Interviewer: The target is the phage gp6-like head-tail connector protein: MTVELADLKISLRVDIDTDNDILQSYIDSAVAFLKNAIGADDANNTFYSRSDVSPLFDTATLALAGAYYSNRSALTNISAVPVPLVSDNIIDQLRMIWEDWQLSLETTTGDNDGD

The starting nanobody, numbered sequentially along its chain, is: QVQLQESGGGLVQPGGSLRLSCAASGLSISNANMSWYRQAPGKERELVATTLGGGGIPQYADSVKGRFTISRDNAKNTVSLQMNSLKPEDTAVYYCNLYTYRSGSLEDYWGQGTQVTVSS

In silico complex, binder last:
Amino acid sequence: MTVELADLKISLRVDIDTDNDILQSYIDSAVAFLKNAIGADDANNTFYSRSDVSPLFDTATLALAGAYYSNRSALTNISAVPVPLVSDNIIDQLRMIWEDWQLSLETTTGDNDGD
Amino acid sequence: QVQLQESGGGLVQPGGSLRLSCAASGLSISNANMSWYRQAPGKERELVATTLGGGGIPQYADSVKGRFTISRDNAKNTVSLQMNSLKPEDTAVYYCNLYTYRSGSLEDYWGQGTQVTVSS
Repeated sequence: MTVELADLKISLRVDIDTDNDILQSYIDSAVAFLKNAIGADDANNTFYSRSDVSPLFDTATLALAGAYYSNRSALTNISAVPVPLVSDNIIDQLRMIWEDWQLSLETTTGDNDGD
Repeated sequence: QVQLQESGGGLVQPGGSLRLSCAASGLSISNANMSWYRQAPGKERELVATTLGGGGIPQYADSVKGRFTISRDNAKNTVSLQMNSLKPEDTAVYYCNLYTYRSGSLEDYWGQGTQVTVSS
């Protein structure tokens, strides 16, 4: 399940449509950042569709996109939008699961022992 | 061996314009958050503008909104800052920043900076 615009709006308690394009843009940016940090999927979208992956990925996506939105109109003197701690912790967890998934592909396909 | 190299700084009259450029090597900027910071004498470094990876809408400090425009060119691996209606208070060293997840951790990369001086 991918984070939808409606999910982010509920999370942020935004009930108007004025910022829909901005909110979608921040979802897209959050997804791109997180997938770069965790790992690439296959052509069938197998990894990010897993029931043990998608809820965590969606939580991290909501947190990061929400941080982008909350800071969209004013930056602090200290930093750009930092990655929320919940998103950072989820990245570490999902990277471990992604590595295990890669290993299981070698075992399942027989790549592990060569041909 | 990620390197960022800023260019385009210089001396300009109030009301003038400059375009800063930042060329990245050793890493693609396509999924990275790219920012410009500045540091004036005797002040802390402050964030000026950010362009998010994945097509996110740019973010600006209040002090530069409507005057500065950040843009990225992923094909050339560069980020630019168009600076219009420059004021003496924009005088600073401007730094390019690349923020991304790499090699198991969140990484910041910084350029050496380019001086912008706005003086009558």

Designer: Every structure and binding effect here is a computed prediction, not a laboratory measurement.

Interviewer: The first variant is Gly54→Asp/Gly56→Ser/Tyr101→Phe. In the binder's CDR2, Gly54 grazes target Asp28 and Ala32, and Gly56 grazes Ser25 and Ser29. In CDR3, Tyr101 rests against target Ala37 and Ile91 and hydrogen-bonds to Asp92 and, through its backbone, Asn36. Could these substitutions cost some grip?

Designer: Yes, the predicted grip loosens greatly, and no reliable pose emerges. With three simultaneous changes, none can be singled out.

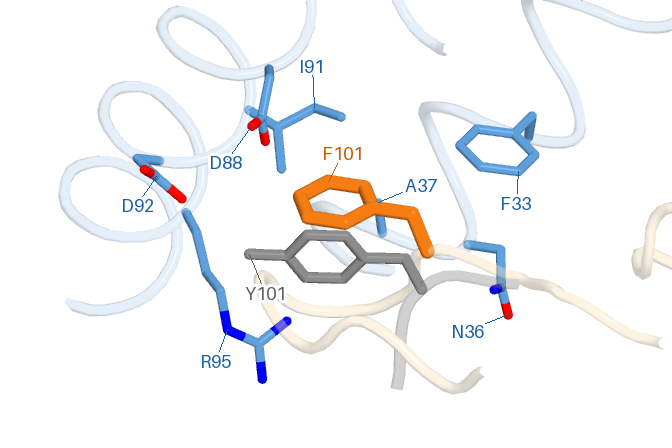
Tyr101→Phe overlaid on the earlier pose, with the old side chain gray, the new one orange, and target residues including Ile91 and Asp92 blue. The close-ups each come from a single predicted structure, whose polar contacts are dashed; the description keeps to bonds found in a majority of the models.

Interviewer: Binder Leu52, in CDR2, nestles against target Tyr26, Ser29 and Tyr68. Is Leu52→Val favourable?

Designer: No, it is predicted to be strongly unfavourable, with no dependable pose. Valine is shorter and may not reach both aromatic rings.

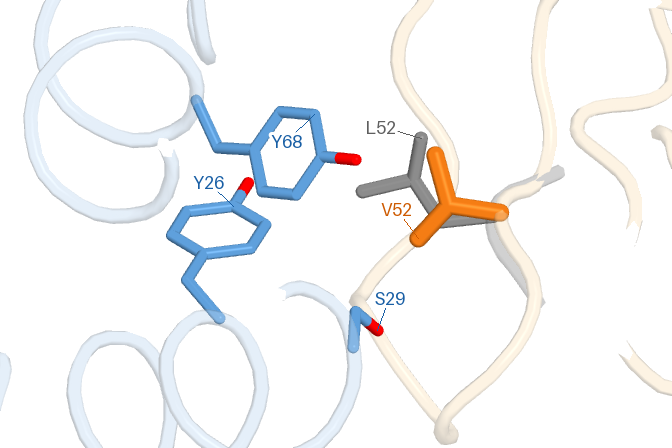
Leu52→Val overlaid on the earlier pose, beside target Tyr26, Ser29 and Tyr68.

Interviewer: Gly54→Tyr/Gly56→Lys/Tyr101→Arg replaces the same two glycines and the tyrosine facing target Ile91. It would impair recognition: true?

Designer: True, modelled recognition suffers badly, and the binder's placement is uncertain. Large side chains may crowd the target helix, though the arginine could also be responsible.

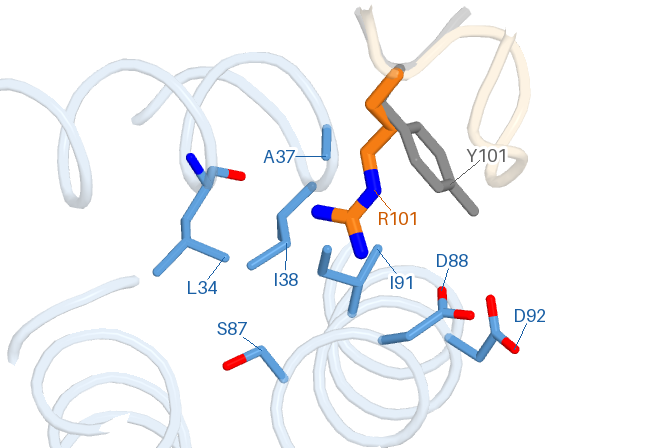
Tyr101→Arg overlaid on the earlier pose, near target Asp88, Ile91 and Asp92.

Interviewer: What happens with Leu52→Ile, at the contact with target Tyr26 and Tyr68?

Designer: Predicted binding gets much weaker, without a convincing pose. Isoleucine matches leucine's size but, like valine, branches close to the backbone. Shape therefore seems to matter beyond hydrophobicity.

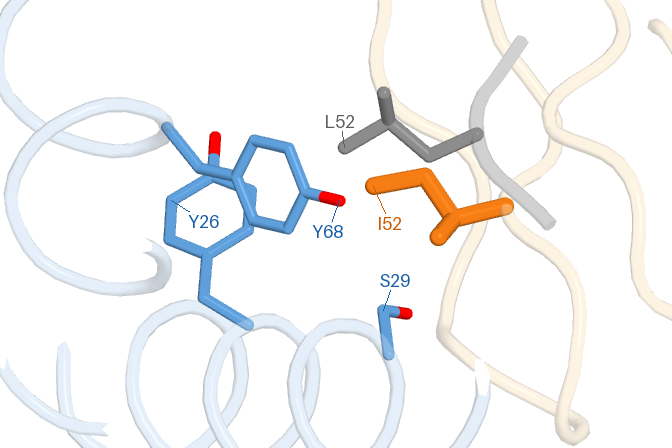
Leu52→Ile beside target Tyr26, Ser29 and Tyr68.

Interviewer: Leu52→Val/Tyr101→Arg/Gly104→Thr changes both packing residues and a CDR3 glycine that brushes target Arg95. True or false: it strengthens binding.

Designer: False; computed binding is far weaker, and the pose is unresolved. Valine's effect alone could account for that, so we learn little about the other two.

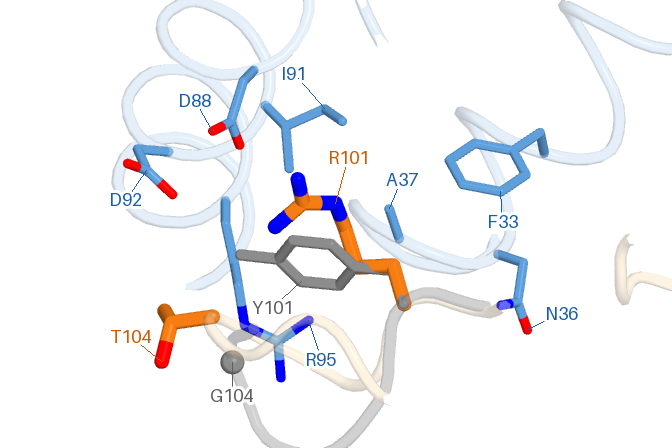
Tyr101→Arg/Gly104→Thr overlaid on the earlier pose, near target Ile91, Asp92 and Arg95.

Interviewer: Binder Ser35, in CDR1, has no consistent target contact. How does affinity change with Ser35→Arg?

Designer: Predicted affinity falls, and no clear pose remains. Lost serine contacts cannot explain it; perhaps the long, charged arginine is hard to accommodate.

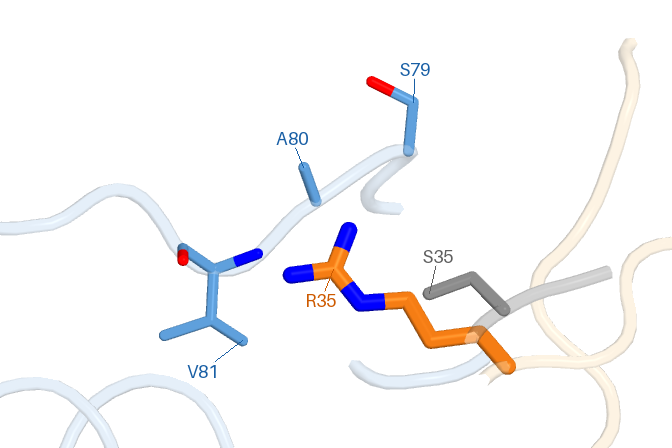
Ser35→Arg near target Ser79, Ala80 and Val81.

Interviewer: Thr50→Val/Leu52→Asn/Tyr101→Phe alters those two packing residues and a CDR2 threonine with no lasting target contact. Could it loosen the grip?

Designer: Yes, the modelled grip loosens sharply, leaving no trustworthy pose. Polar asparagine probably replaces leucine poorly against the target's tyrosines, but its effect is not isolated.

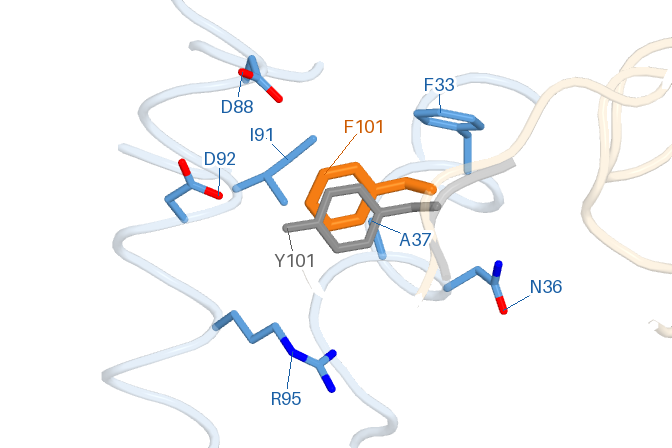
Tyr101→Phe near target Asn36, Ala37, Ile91 and Asp92.

Interviewer: Is Tyr101→Phe favourable alone, where the tyrosine meets target Ile91 and Asp92?

Designer: No, the prediction is unfavourable and the pose uncertain. Phenylalanine keeps the ring but lacks the hydroxyl, suggesting that a hydrogen-bond donor helps beside this acidic stretch.

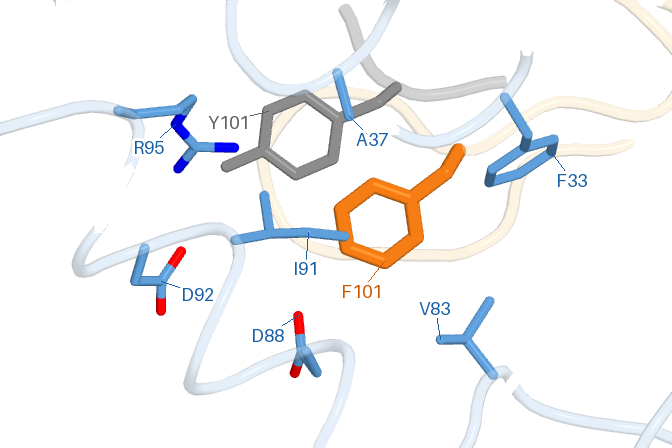
Tyr101→Phe near target Phe33, Asp88, Ile91 and Asp92.

Interviewer: Binder Gly55, in CDR2, makes no regular target contact. Is it true that Gly55→Glu would impair recognition?

Designer: Not true; predicted recognition stays about steady. Glutamate finds no stable partner either, which may explain the tolerance. Binder Tyr37 gains a hydrogen bond to the backbone of target Ser79, but the starting design remains the current lead.

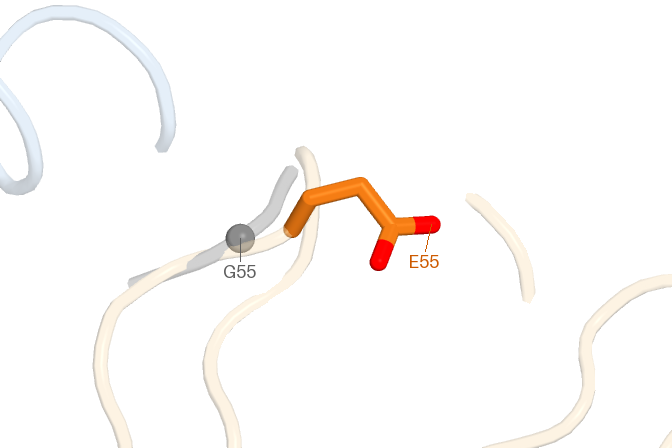
Gly55→Glu, with no target residue close enough to draw.

Interviewer: What happens if we choose Tyr101→Thr, replacing the ring against target Ala37 and Ile91?

Designer: Binding is expected to weaken, with no settled pose. Threonine has a hydroxyl but probably lacks the reach to place it as tyrosine does.

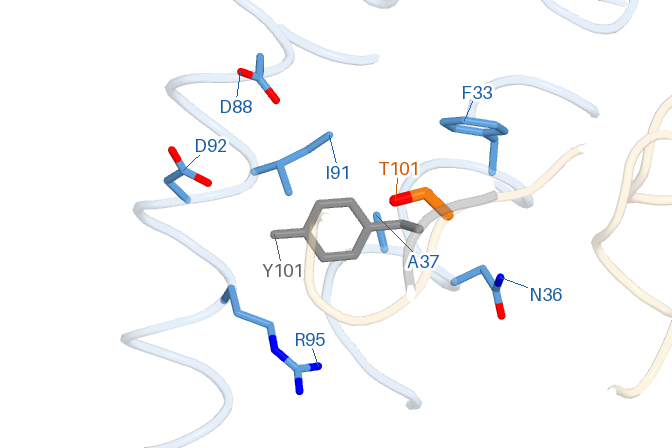
Tyr101→Thr near target Ala37, Ile91 and Asp92.

Interviewer: True or false: Gly55→Asn, at that unengaged CDR2 position, strengthens binding.

Designer: False; predicted binding is essentially unchanged, and the substitution is not kept. Asparagine makes no persistent contact. Binder Tyr101 loses its hydrogen bond to target Asp92, so that particular pairing may be dispensable.

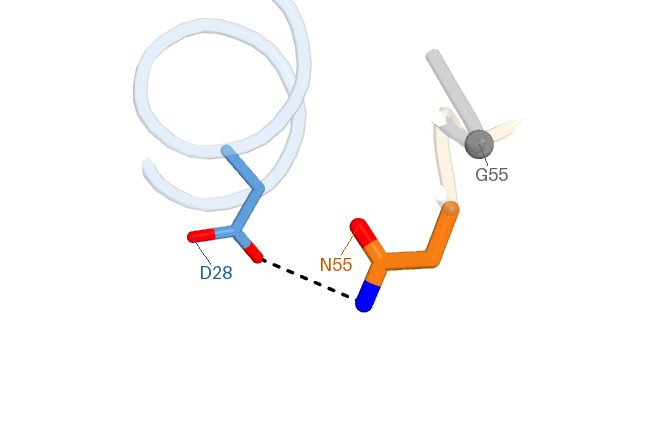
Gly55→Asn beside target Asp28.

Interviewer: Describe the affinity change from Gly54→Arg, where glycine skims target Asp28 and Ala32.

Designer: Predicted affinity falls steeply, and the binder has no reliable placement. The loop may need glycine's small size or backbone flexibility this close to the helix.

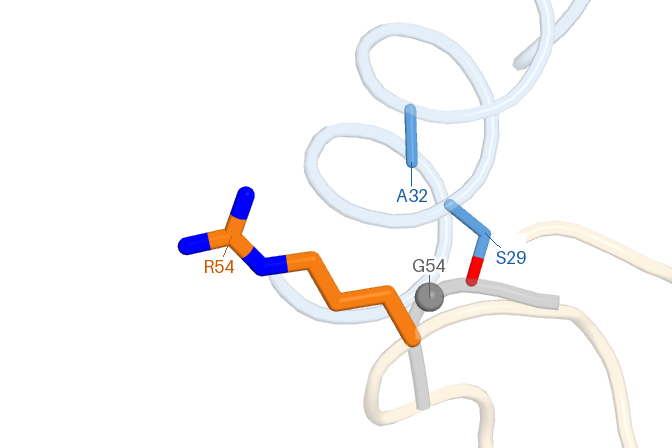
Gly54→Arg beside target Ser29 and Ala32.

Interviewer: Gly54→Glu/Ile57→Ser/Tyr101→Asn revisits two positions and adds CDR2's Ile57, which leans on target Ile22 and Ser25 and makes a backbone hydrogen bond to Ser25. Could this cost grip?

Designer: Yes, the computed grip loosens greatly, with no clear pose. That fits the apparent preferences for Gly54 and Tyr101, leaving serine's contribution unknown.

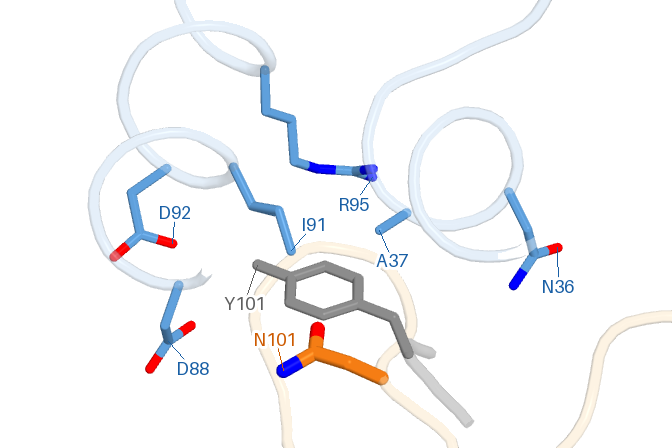
Tyr101→Asn overlaid on the earlier pose, near target Asn36, Ile91 and Asp92.

Interviewer: Binder Tyr99, in CDR3, lies against target Phe33. Is Tyr99→Leu favourable?

Designer: Yes, it is predicted to be favourable and becomes the current lead. Leucine only brushes Phe33. Binder Ile57 gains a backbone hydrogen bond to target Tyr26, while binder Leu106 loses contact with target Val83. A smaller side chain may let the loops settle differently, though the contacts offer no clear explanation.

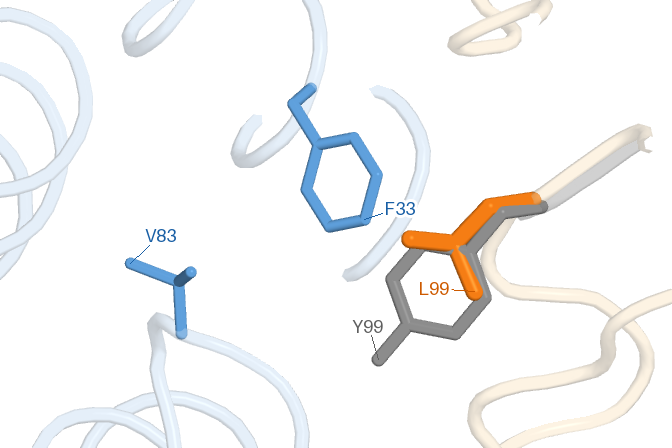
Tyr99→Leu near target Phe33 and Val83.

Interviewer: Next is Asn33→Tyr/Gly53→Pro/Ile57→Glu. In the current lead, CDR1's Asn33 touches target Phe33 and hydrogen-bonds to Tyr68. In CDR2, Gly53's backbone bonds to target Ser29, while Ile57 touches target Ile22 and Ser25, with backbone bonds to Ser25 and Tyr26. Recognition would suffer: true?

Designer: Not true; modelled recognition improves, and all three join Leu99 in the current lead. Binder Tyr33 packs against target Phe33 and Tyr68, keeping the hydrogen bond. Pro53 keeps its backbone bond and adds contact with target Phe33. Glu57 retains both backbone bonds and now rests on target Tyr26, while binder Asn31 gains a hydrogen bond to target Asn36. Fuller packing around the target's aromatic rings plausibly helps, but no single substitution can take the credit.

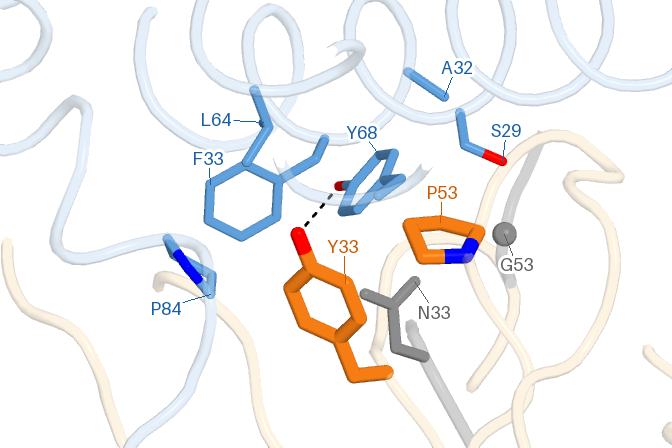
Asn33→Tyr/Gly53→Pro near target Ser29, Phe33 and Tyr68.

Interviewer: What happens with Leu52→Ile/Pro53→Gly/Glu57→Ile? Together these binder residues contact target Ser25, Tyr26, Ser29, Phe33 and Tyr68.

Designer: Predicted binding gets far weaker, with no dependable pose, so the current lead stands. Leu52→Ile is already damaging alone in the starting design, so the two reversions need not be the cause.

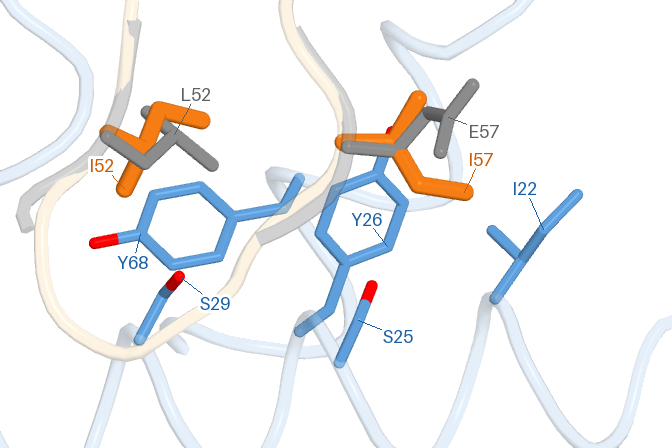
Leu52→Ile/Glu57→Ile overlaid on the earlier pose, near target Ile22, Tyr26 and Tyr68.

Interviewer: Binder Gly55 now lightly touches target Ser25 and Ser29. True or false: Gly55→Thr strengthens binding.

Designer: True, predicted binding improves, making this the current lead. Threonine fits against target Ser25, Asp28 and Ser29 and hydrogen-bonds to Ser29. Binder Glu57 now bonds to target Ser25 through its side chain instead of its backbone. Binder Asn31 loses its bond to target Asn36, and Gly56 its backbone bond to target Ser29.

A compact hydroxyl-bearing residue seems to suit this polar surface. The neutral glutamate and asparagine results come from a different lead, however, so the surrounding substitutions may matter too.

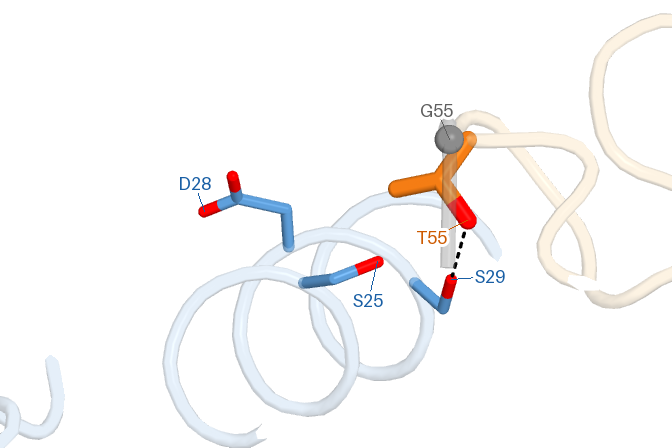
Gly55→Thr beside target Ser25, Asp28 and Ser29.

Interviewer: Which design is best overall?

Designer: The one carrying Asn33→Tyr/Gly53→Pro/Gly55→Thr/Ile57→Glu/Tyr99→Leu. It is predicted to bind far better than the starting nanobody, with a confidently modelled interface.

Its sequence is: QVQLQESGGGLVQPGGSLRLSCAASGLSISNAYMSWYRQAPGKERELVATTLPGTGEPQYADSVKGRFTISRDNAKNTVSLQMNSLKPEDTAVYYCNLLTYRSGSLEDYWGQGTQVTVSS

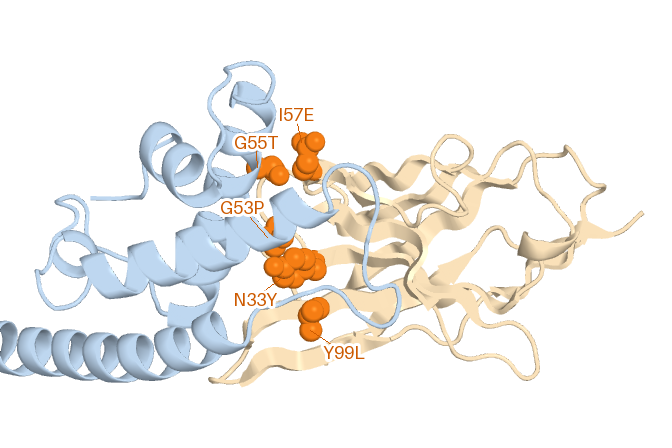
The final complex, with the target pale blue, the binder pale orange and the substituted side chains as orange spheres.

Interviewer: What does this target want from a binder?

Designer: The predictions favour close packing around target Tyr26, Phe33 and Tyr68. That means leucine at binder position 52, supported by aromatic Tyr33 and compact Pro53, whose benefit appears as a group with Glu57. Polar Thr55 and Glu57 supply hydrogen bonds to target Ser29 and Ser25, respectively.

In CDR3, they favour leucine over tyrosine at 99, which ends up against target Val81. Position 101 prefers tyrosine, with its ring against target Phe33, Ala37 and Ile91 and its hydroxyl reaching an aspartate, Asp88 in the final model. The unchanged framework also holds a target loop, with binder Leu47 and Tyr60 pairing backbone to backbone with target Ile78 and Leu75.

The predictions argue against valine or isoleucine at binder position 52, bulk at 54, arginine at 35, and giving up tyrosine's reach or hydroxyl at 101.